Client: The target is a DUF982 domain-containing protein from Mesorhizobium, with this sequence: MSELILPTPMRIKPHGSDTIRDVATLRDASEILIDWRQAKRGPFYQAAREKVEAALETQRGAAEAQEAFAALCSHAGVLVR

The starting design is a 70-residue minibinder: NILVRMAKKLAEEYARDPLKYGREGARELRRDIDEYVRTGELTEEEREELRRVGDEFEREFERRYREALQ

This is the structural model for those sequences.
Amino acid sequence: MSELILPTPMRIKPHGSDTIRDVATLRDASEILIDWRQAKRGPFYQAAREKVEAALETQRGAAEAQEAFAALCSHAGVLVR
Amino acid sequence: NILVRMAKKLAEEYARDPLKYGREGARELRRDIDEYVRTGELTEEEREELRRVGDEFEREFERRYREALQ
């Protein structure tokens, strides 16, 4: 039920974009991952993708998925305060 | 720091299942860790901790990888 909502909403500014995107749900995070630059899909991306997909399927682990997604965004320098 | 924490978790996951990721995967993870050590918004303590994560990971992954091939 509450499995799609992130414990803490996030904001990101994707590379090559002038707009800031709000990330409040795992679906929001999934949409950003789908558009992630192919050349930037290293280990942090793969971990975030795996955990977000697993959380959407199982309806569990939203906090763990958010942790991996936030780490990816921090590594990429797209996390907005 | 969330990236330091996630780097530790990934390092442990890779070492636990080395054949899944391979030496190429380990090299990619080490590279990403090293890049953040150089450019990340880290305190000196966090930077040193992340360096240790990378060094320990490289050694432990290679050891486990060789064991998995036996």
């Amino acid at each position: 039920m509450s499995e799609l909502i992130l414990p803490t909403p996030m904001r990101i500014k994707p590379h090559g974009s002038d707009t800031i995107r709000d990330v409040a749900t795992l679906r929001d995070a999934s949409e950003i991952l789908i558009d992630w630059r192919q050349a930037k899909r290293g280990p942090f991306y793969q971990a975030a993708r795996e955990k977000v997909e697993a959380a959407l399927e199982t309806q569990r682990g939203a906090a763990e998925a958010q942790e991996a997604f936030a780490a990816l965004c921090s590594h990429a320098g797209v996390l907005v305060r | 720091n969330i990236l330091v924490r996630m780097a530790k978790k990934l390092a442990e996951e890779y070492a636990r299942d080395p054949l899944k990721y391979g030496r190429e995967g380990a090299r990619e993870l080490r590279r990403d860790i090293d890049e953040y050590v150089r450019t990340g918004e880290l305190t000196e303590e966090e930077r040193e901790e992340l360096r240790r994560v990378g060094d320990e990971f490289e050694r432990e992954f290679e050891r486990r990888y060789r064991e998995a091939l036996q």

Where do they meet?

Consultant: The binder's first two helices cover target Pro43 and Phe44 and a helical stretch from Glu67 to His75. Every structure and binding outcome here is computed, and none is measured. Each trial is compared with the baseline, the best design so far.

Client: The first trial makes the substitutions L10D and Y36L. Binder Leu10 rests on target Phe44, while binder Tyr36 hydrogen-bonds to Ser74 and touches His75. True or false: the pair is predicted to favor binding.

Consultant: False; it is predicted to disfavor binding strongly, and no reliable bound arrangement emerges. Burying a charge against Phe44 is probably costly, but losing the tyrosine's hydrogen bond may also matter.

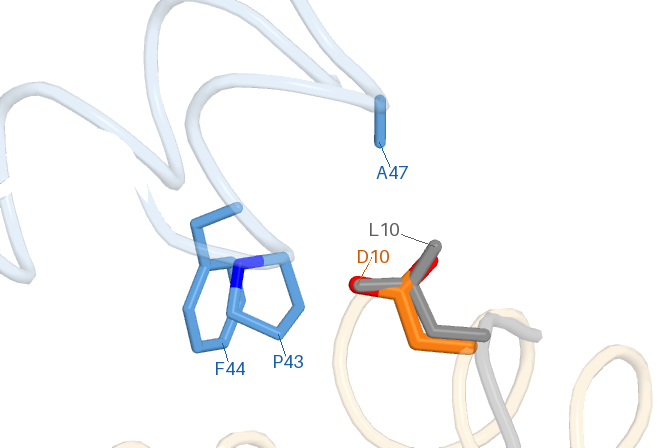
L10D beside target Pro43, Phe44 and Ala47, with the old side chain gray, the new one orange and target residues blue. In every panel, a dashed line is a polar contact in that particular model; a bond that most other predictions lack is treated as absent in the text.

Client: Binder Asp32, in helix 2, touches target Phe44 and His75, with a backbone hydrogen bond to the latter. Is the D32H variant worse at binding than the baseline?

Consultant: No, it is predicted to be about equivalent. Histidine keeps those contacts and adds target Pro43, so the negative charge seems dispensable here. The starting design stays.

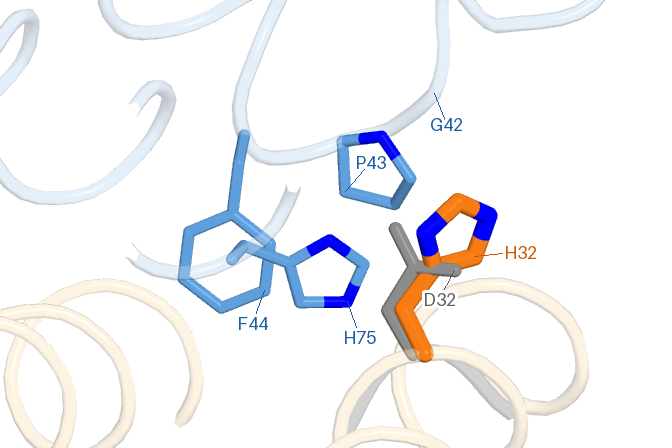
D32H near target Pro43, Phe44 and His75.

Client: Binder Ile2, in helix 1, lies against target Glu67 and Ala71. Is the I2K variant a poorer binder?

Consultant: Yes, a poorer one in the prediction. Lysine only grazes Glu67, despite their opposite charges, and loses Ala71. The likely cost is lost packing with no salt bridge in return.

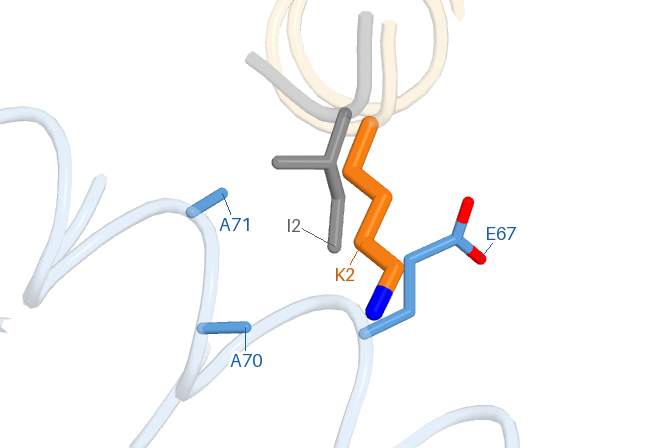
I2K near target Glu67, Ala70 and Ala71.

Client: In helix 1, binder Met6 touches target Phe44, Glu67, Ala68 and Ala71, and Leu10 touches Phe44. True or false: M6F with L10M would favor binding.

Consultant: True, as predicted, and the pair enters the baseline. Phe6 extends its reach to target Ala47 and Lys51, and Met10 spans Pro43, Phe44 and Ala47. Broader nonpolar coverage plausibly outweighs a lost salt bridge between binder Arg5 and target Glu67, though neither substitution can be credited alone.

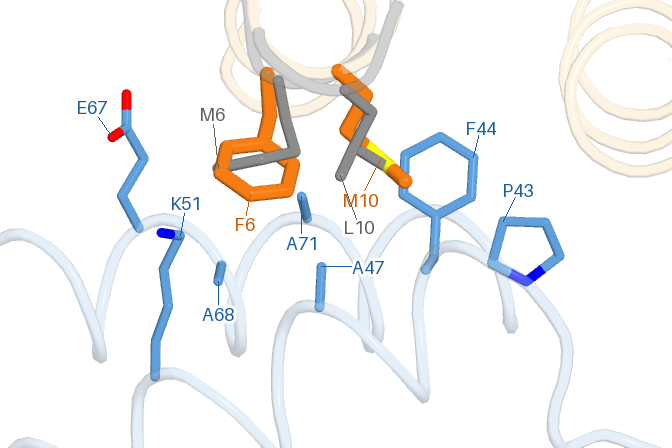
M6F and L10M among target Pro43, Phe44, Ala47, Lys51 and Ala71.

Client: Next, F6M removes that phenylalanine, and G25W replaces a helix 2 glycine that has no steady target contact. Is this variant worse at binding?

Consultant: No, it is predicted to be better, and both substitutions carry forward. Met6 gives up target Ala47 and Lys51, the Arg5 salt bridge returns, and Trp25 settles against target Gln46. The large ring may supply useful surface, but the restored bridge could contribute too.

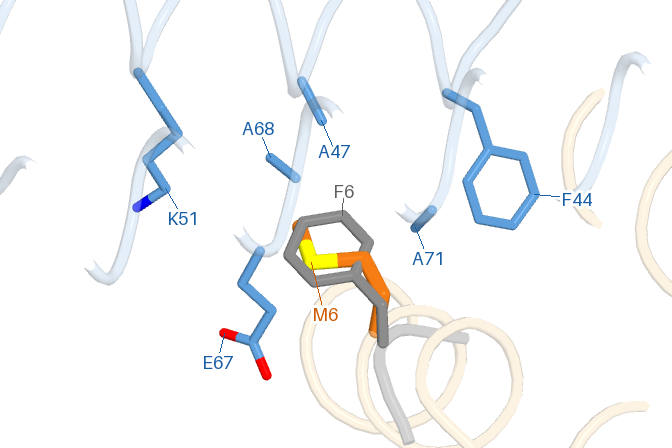
F6M among target Phe44, Ala47, Lys51, Glu67 and Ala71.

Client: Binder Ala7, in helix 1, only brushes target Phe44. Is the A7L variant a poorer binder than the baseline?

Consultant: No, it is a better predicted binder and becomes the baseline. Leucine sits against Phe44, probably filling space that alanine's methyl group leaves open. Salt bridges also appear from binder Lys20 to target Glu50 and from binder Glu28 to target Lys40, although packing around target Glu67 thins.

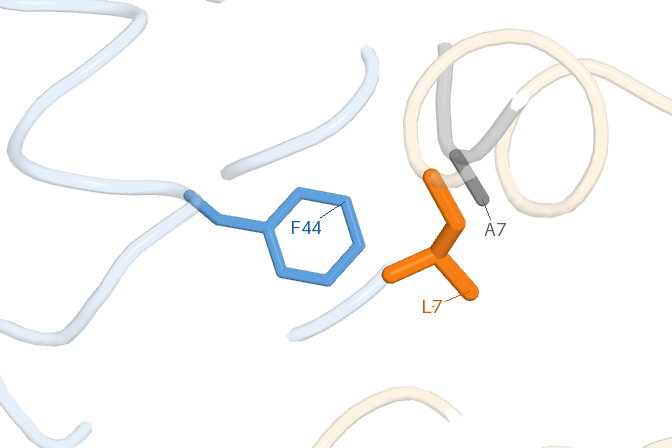
A7L beside target Phe44.

Client: Binder Leu3, in helix 1, contacts target Phe44, Ala71 and His75, and Tyr21, in a binder loop, leans on target Gln46. True or false: L3R with Y21H would favor binding.

Consultant: False; predicted binding is essentially unaffected, so the baseline stays. Arg3 keeps Phe44 and His75 and hydrogen-bonds to target Ser74, while His21 hardly reaches Gln46. Arginine's long stem may stand in for leucine, or a gain and a loss may cancel.

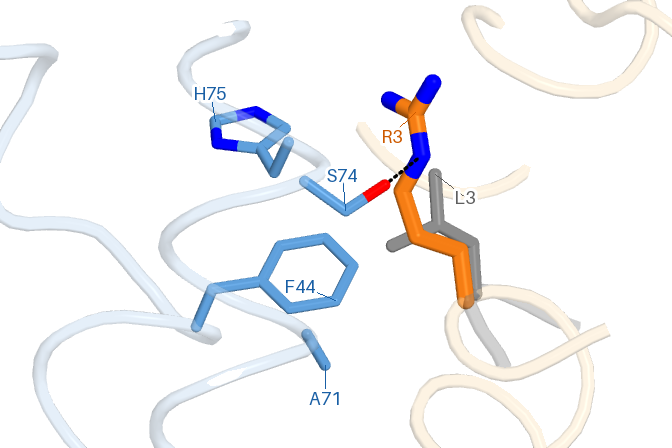
L3R near target Phe44, Ala71, Ser74 and His75.

Client: Binder Met10 covers target Pro43, Phe44 and Ala47. Is the M10E variant worse at binding?

Consultant: Yes, it is predicted to be far worse, with no dependable placement on the target. That nonpolar patch presumably cannot compensate a carboxylate for the water it sheds. This fits the earlier trial containing L10D, and here the substitution stands alone.

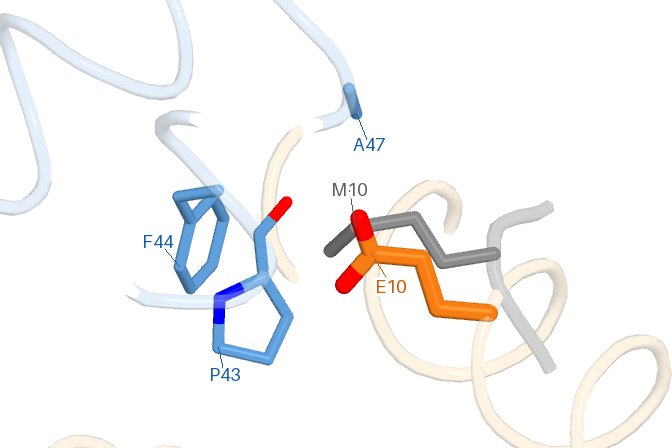
M10E beside target Pro43, Phe44 and Ala47.

Client: L3E changes the leucine on target Phe44, Ala71 and His75, and K9R changes a helix 1 lysine paired with target Glu67. Is this variant a poorer binder?

Consultant: No, a roughly equivalent one as modelled, and it is not kept. Glu3 leaves Phe44 but touches Ser74 and His75, hydrogen-bonding to the latter's backbone. Arg9 moves its salt bridge to target Glu64. Both positions seem able to trade one interaction for another.

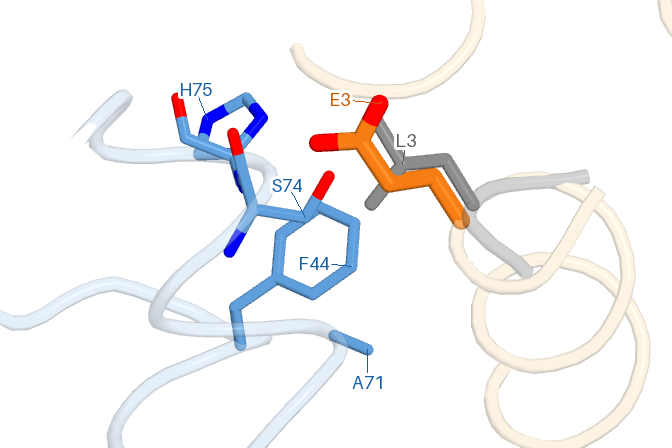
L3E near target Phe44, Ser74 and His75.

Client: Binder Tyr21 rests on target Gln46, and Glu28, in helix 2, pairs with target Lys40 and touches Pro43. True or false: Y21D with E28D would favor binding.

Consultant: False; it is expected to disfavor binding greatly. Asp21 hydrogen-bonds to Gln46 but brings negative charge near target Glu50, and the shorter Asp28 keeps Pro43 but loses Lys40. Repulsion, the missing ring and the broken salt bridge could all contribute.

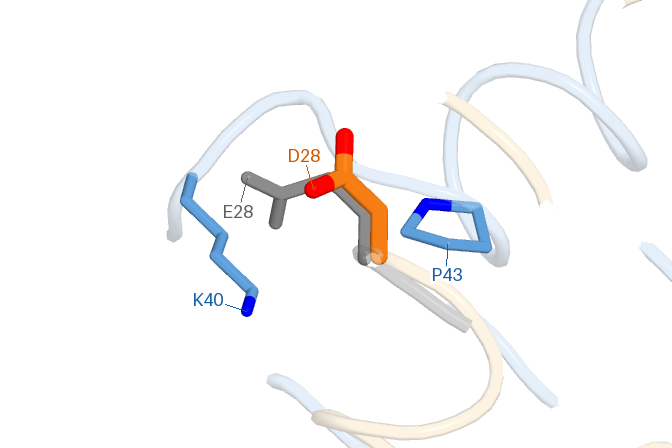
E28D near target Lys40 and Pro43.

Client: Binder Ile2 now lies on target Ala70 and Ala71, with Leu3 still on Phe44, Ala71 and His75. Is the variant with I2E and L3Q worse at binding?

Consultant: No, it is computed to be about equivalent, leaving the baseline unchanged. Both new side chains hydrogen-bond to target Ser74. Glu2 keeps Ala71 and forms a salt bridge with target Arg81, while Gln3 keeps Phe44 and His75. Unlike the earlier lysine, these polar residues find partners, which may offset the lost hydrophobic contact.

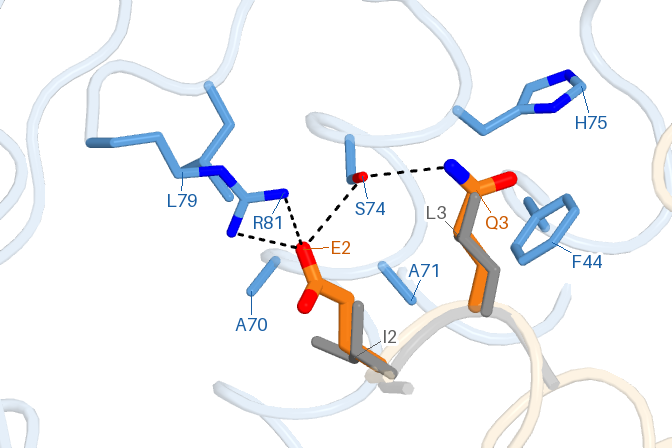
I2E and L3Q near target Phe44, Ala71, Ser74, His75 and Arg81.

Client: Y21I replaces the tyrosine on target Gln46, and L29V shortens a helix 2 leucine on target Pro43. Is this variant a poorer binder?

Consultant: Yes, a much poorer predicted binder. The complex is too uncertain for contacts to explain why. Both new side chains branch close to the backbone and have less reach, which might loosen the fit, but their effects cannot be separated.

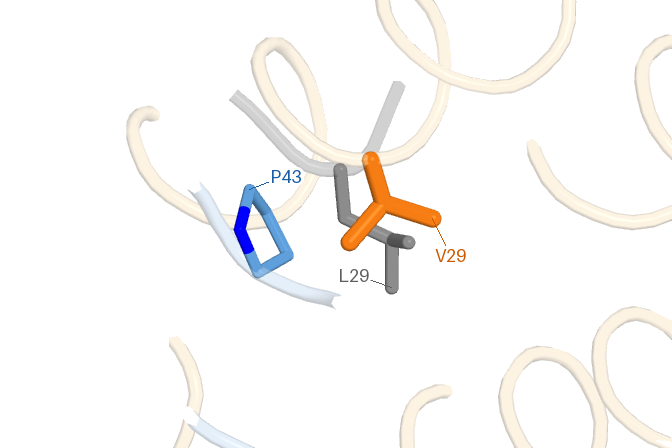
L29V beside target Pro43.

Client: Binder Trp25 now covers target Gly42, Pro43 and Gln46, and Leu3 meets Phe44, Ala71 and His75. True or false: L3A with W25F would favor binding.

Consultant: False; predicted binding falls sharply. Ala3 only skims Phe44, and Phe25 makes scant contact with Pro43. Shrinking both side chains probably strips packing from two parts of the site at once.

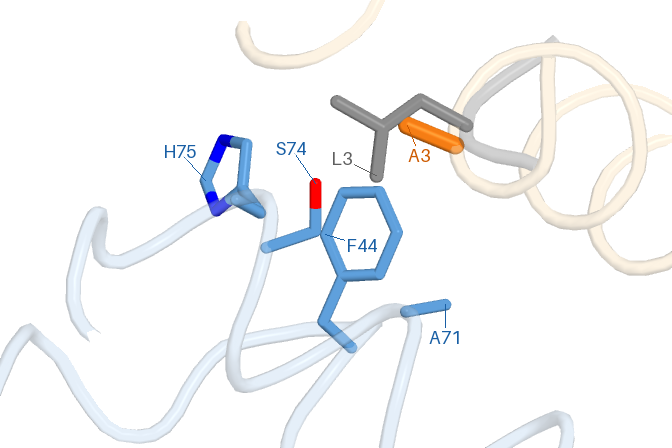
L3A near target Phe44, Ala71 and His75.

Client: W25E alone replaces the tryptophan over target Gly42, Pro43 and Gln46. Is that variant worse at binding?

Consultant: Yes, it is predicted to be worse. Glutamate retains only a glancing contact with Gln46, which suggests that the broad indole ring contributes in its own right.

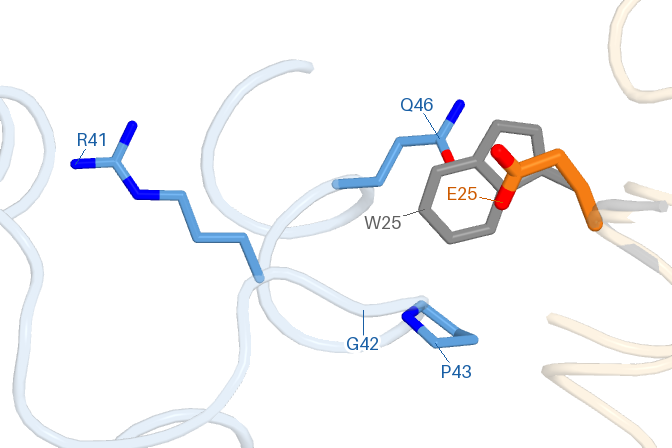
W25E near target Gly42, Pro43 and Gln46.

Client: L3V shortens the leucine on target Phe44, Ala71 and His75, and Y14F changes a helix 1 tyrosine that hydrogen-bonds to target Gln46. Is this variant a poorer binder?

Consultant: No, about an equivalent one by prediction, and it is not adopted. Val3 contacts target Phe44, Ser74 and His75, while Phe14 loses the hydrogen bond and just brushes Pro43. That bond appears dispensable, at least in this pairing.

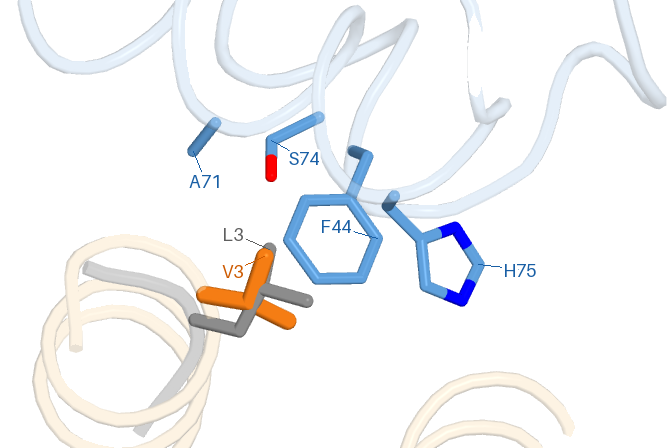
L3V near target Phe44, Ser74 and His75.

Client: Binder Leu7 sits against target Phe44. True or false: relative to the baseline, L7F would favor binding.

Consultant: False; modelled binding stays about the same, and Leu7 remains. Phenylalanine meets the same target residue, so leucine apparently provides enough nonpolar bulk already.

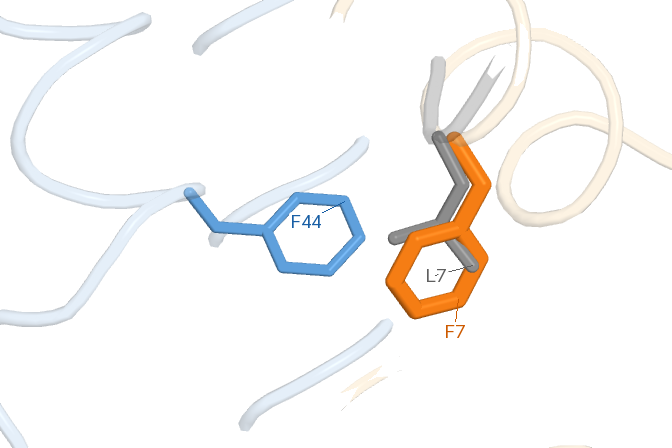
L7F beside target Phe44.

Client: Now L7F, at that same Phe44 contact, comes with D32S. In the baseline, binder Asp32 forms a salt bridge with target Lys40 and touches Pro43. Is this variant worse at binding?

Consultant: Yes, far worse in the prediction. Phe7 keeps Phe44, but Ser32 only grazes target His75, and binder Glu28 also loses Lys40 and Pro43. Since L7F alone is neutral, D32S is the likely cause. Histidine is tolerated at 32 in the starting design, so serine's short reach may matter more than its lack of charge.

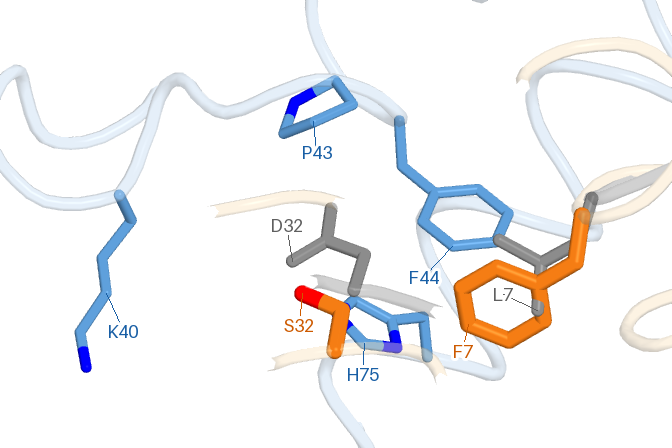
D32S and L7F near target Lys40, Pro43, Phe44 and His75.

Client: Which design is best overall?

Consultant: The one carrying A7L, L10M and G25W, with Met6 restored. It is predicted to bind far better than the start, with a confidently modelled interface: NILVRMLKKMAEEYARDPLKYGREWARELRRDIDEYVRTGELTEEEREELRRVGDEFEREFERRYREALQ

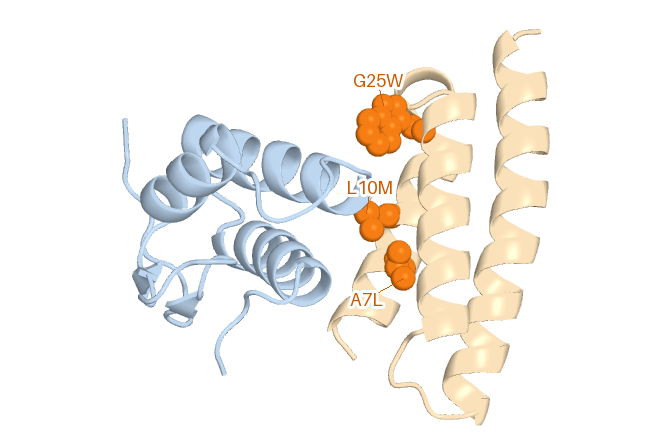
The final complex, with the target pale blue, the binder pale orange and side chains that differ from the start as orange spheres.

Client: What does this target want from a binder?

Consultant: The predictions favor nonpolar coverage around target Pro43 and Phe44. Binder helix 1 supplies Met6, leucine or phenylalanine at 7, and Met10. Helix 2 adds Leu29 on Pro43 and a broad tryptophan at 25, which shares target Gln46 with binder Tyr21.

Around that core, the favored design matches charges: binder Glu28 and Asp32 with target Lys40, binder Arg5 and Lys9 with target Glu67, and binder Lys20 with target Glu50. Binder position 3 accepts varied chemistry in paired substitutions that keep contact with target His75.

The predictions argue against an acidic residue at binder position 10 or 25, lysine at 2 and probably serine at 32. They also disfavor shrinking 3 together with 25, or 21 together with 28 or 29, though each position's share of those losses is unresolved.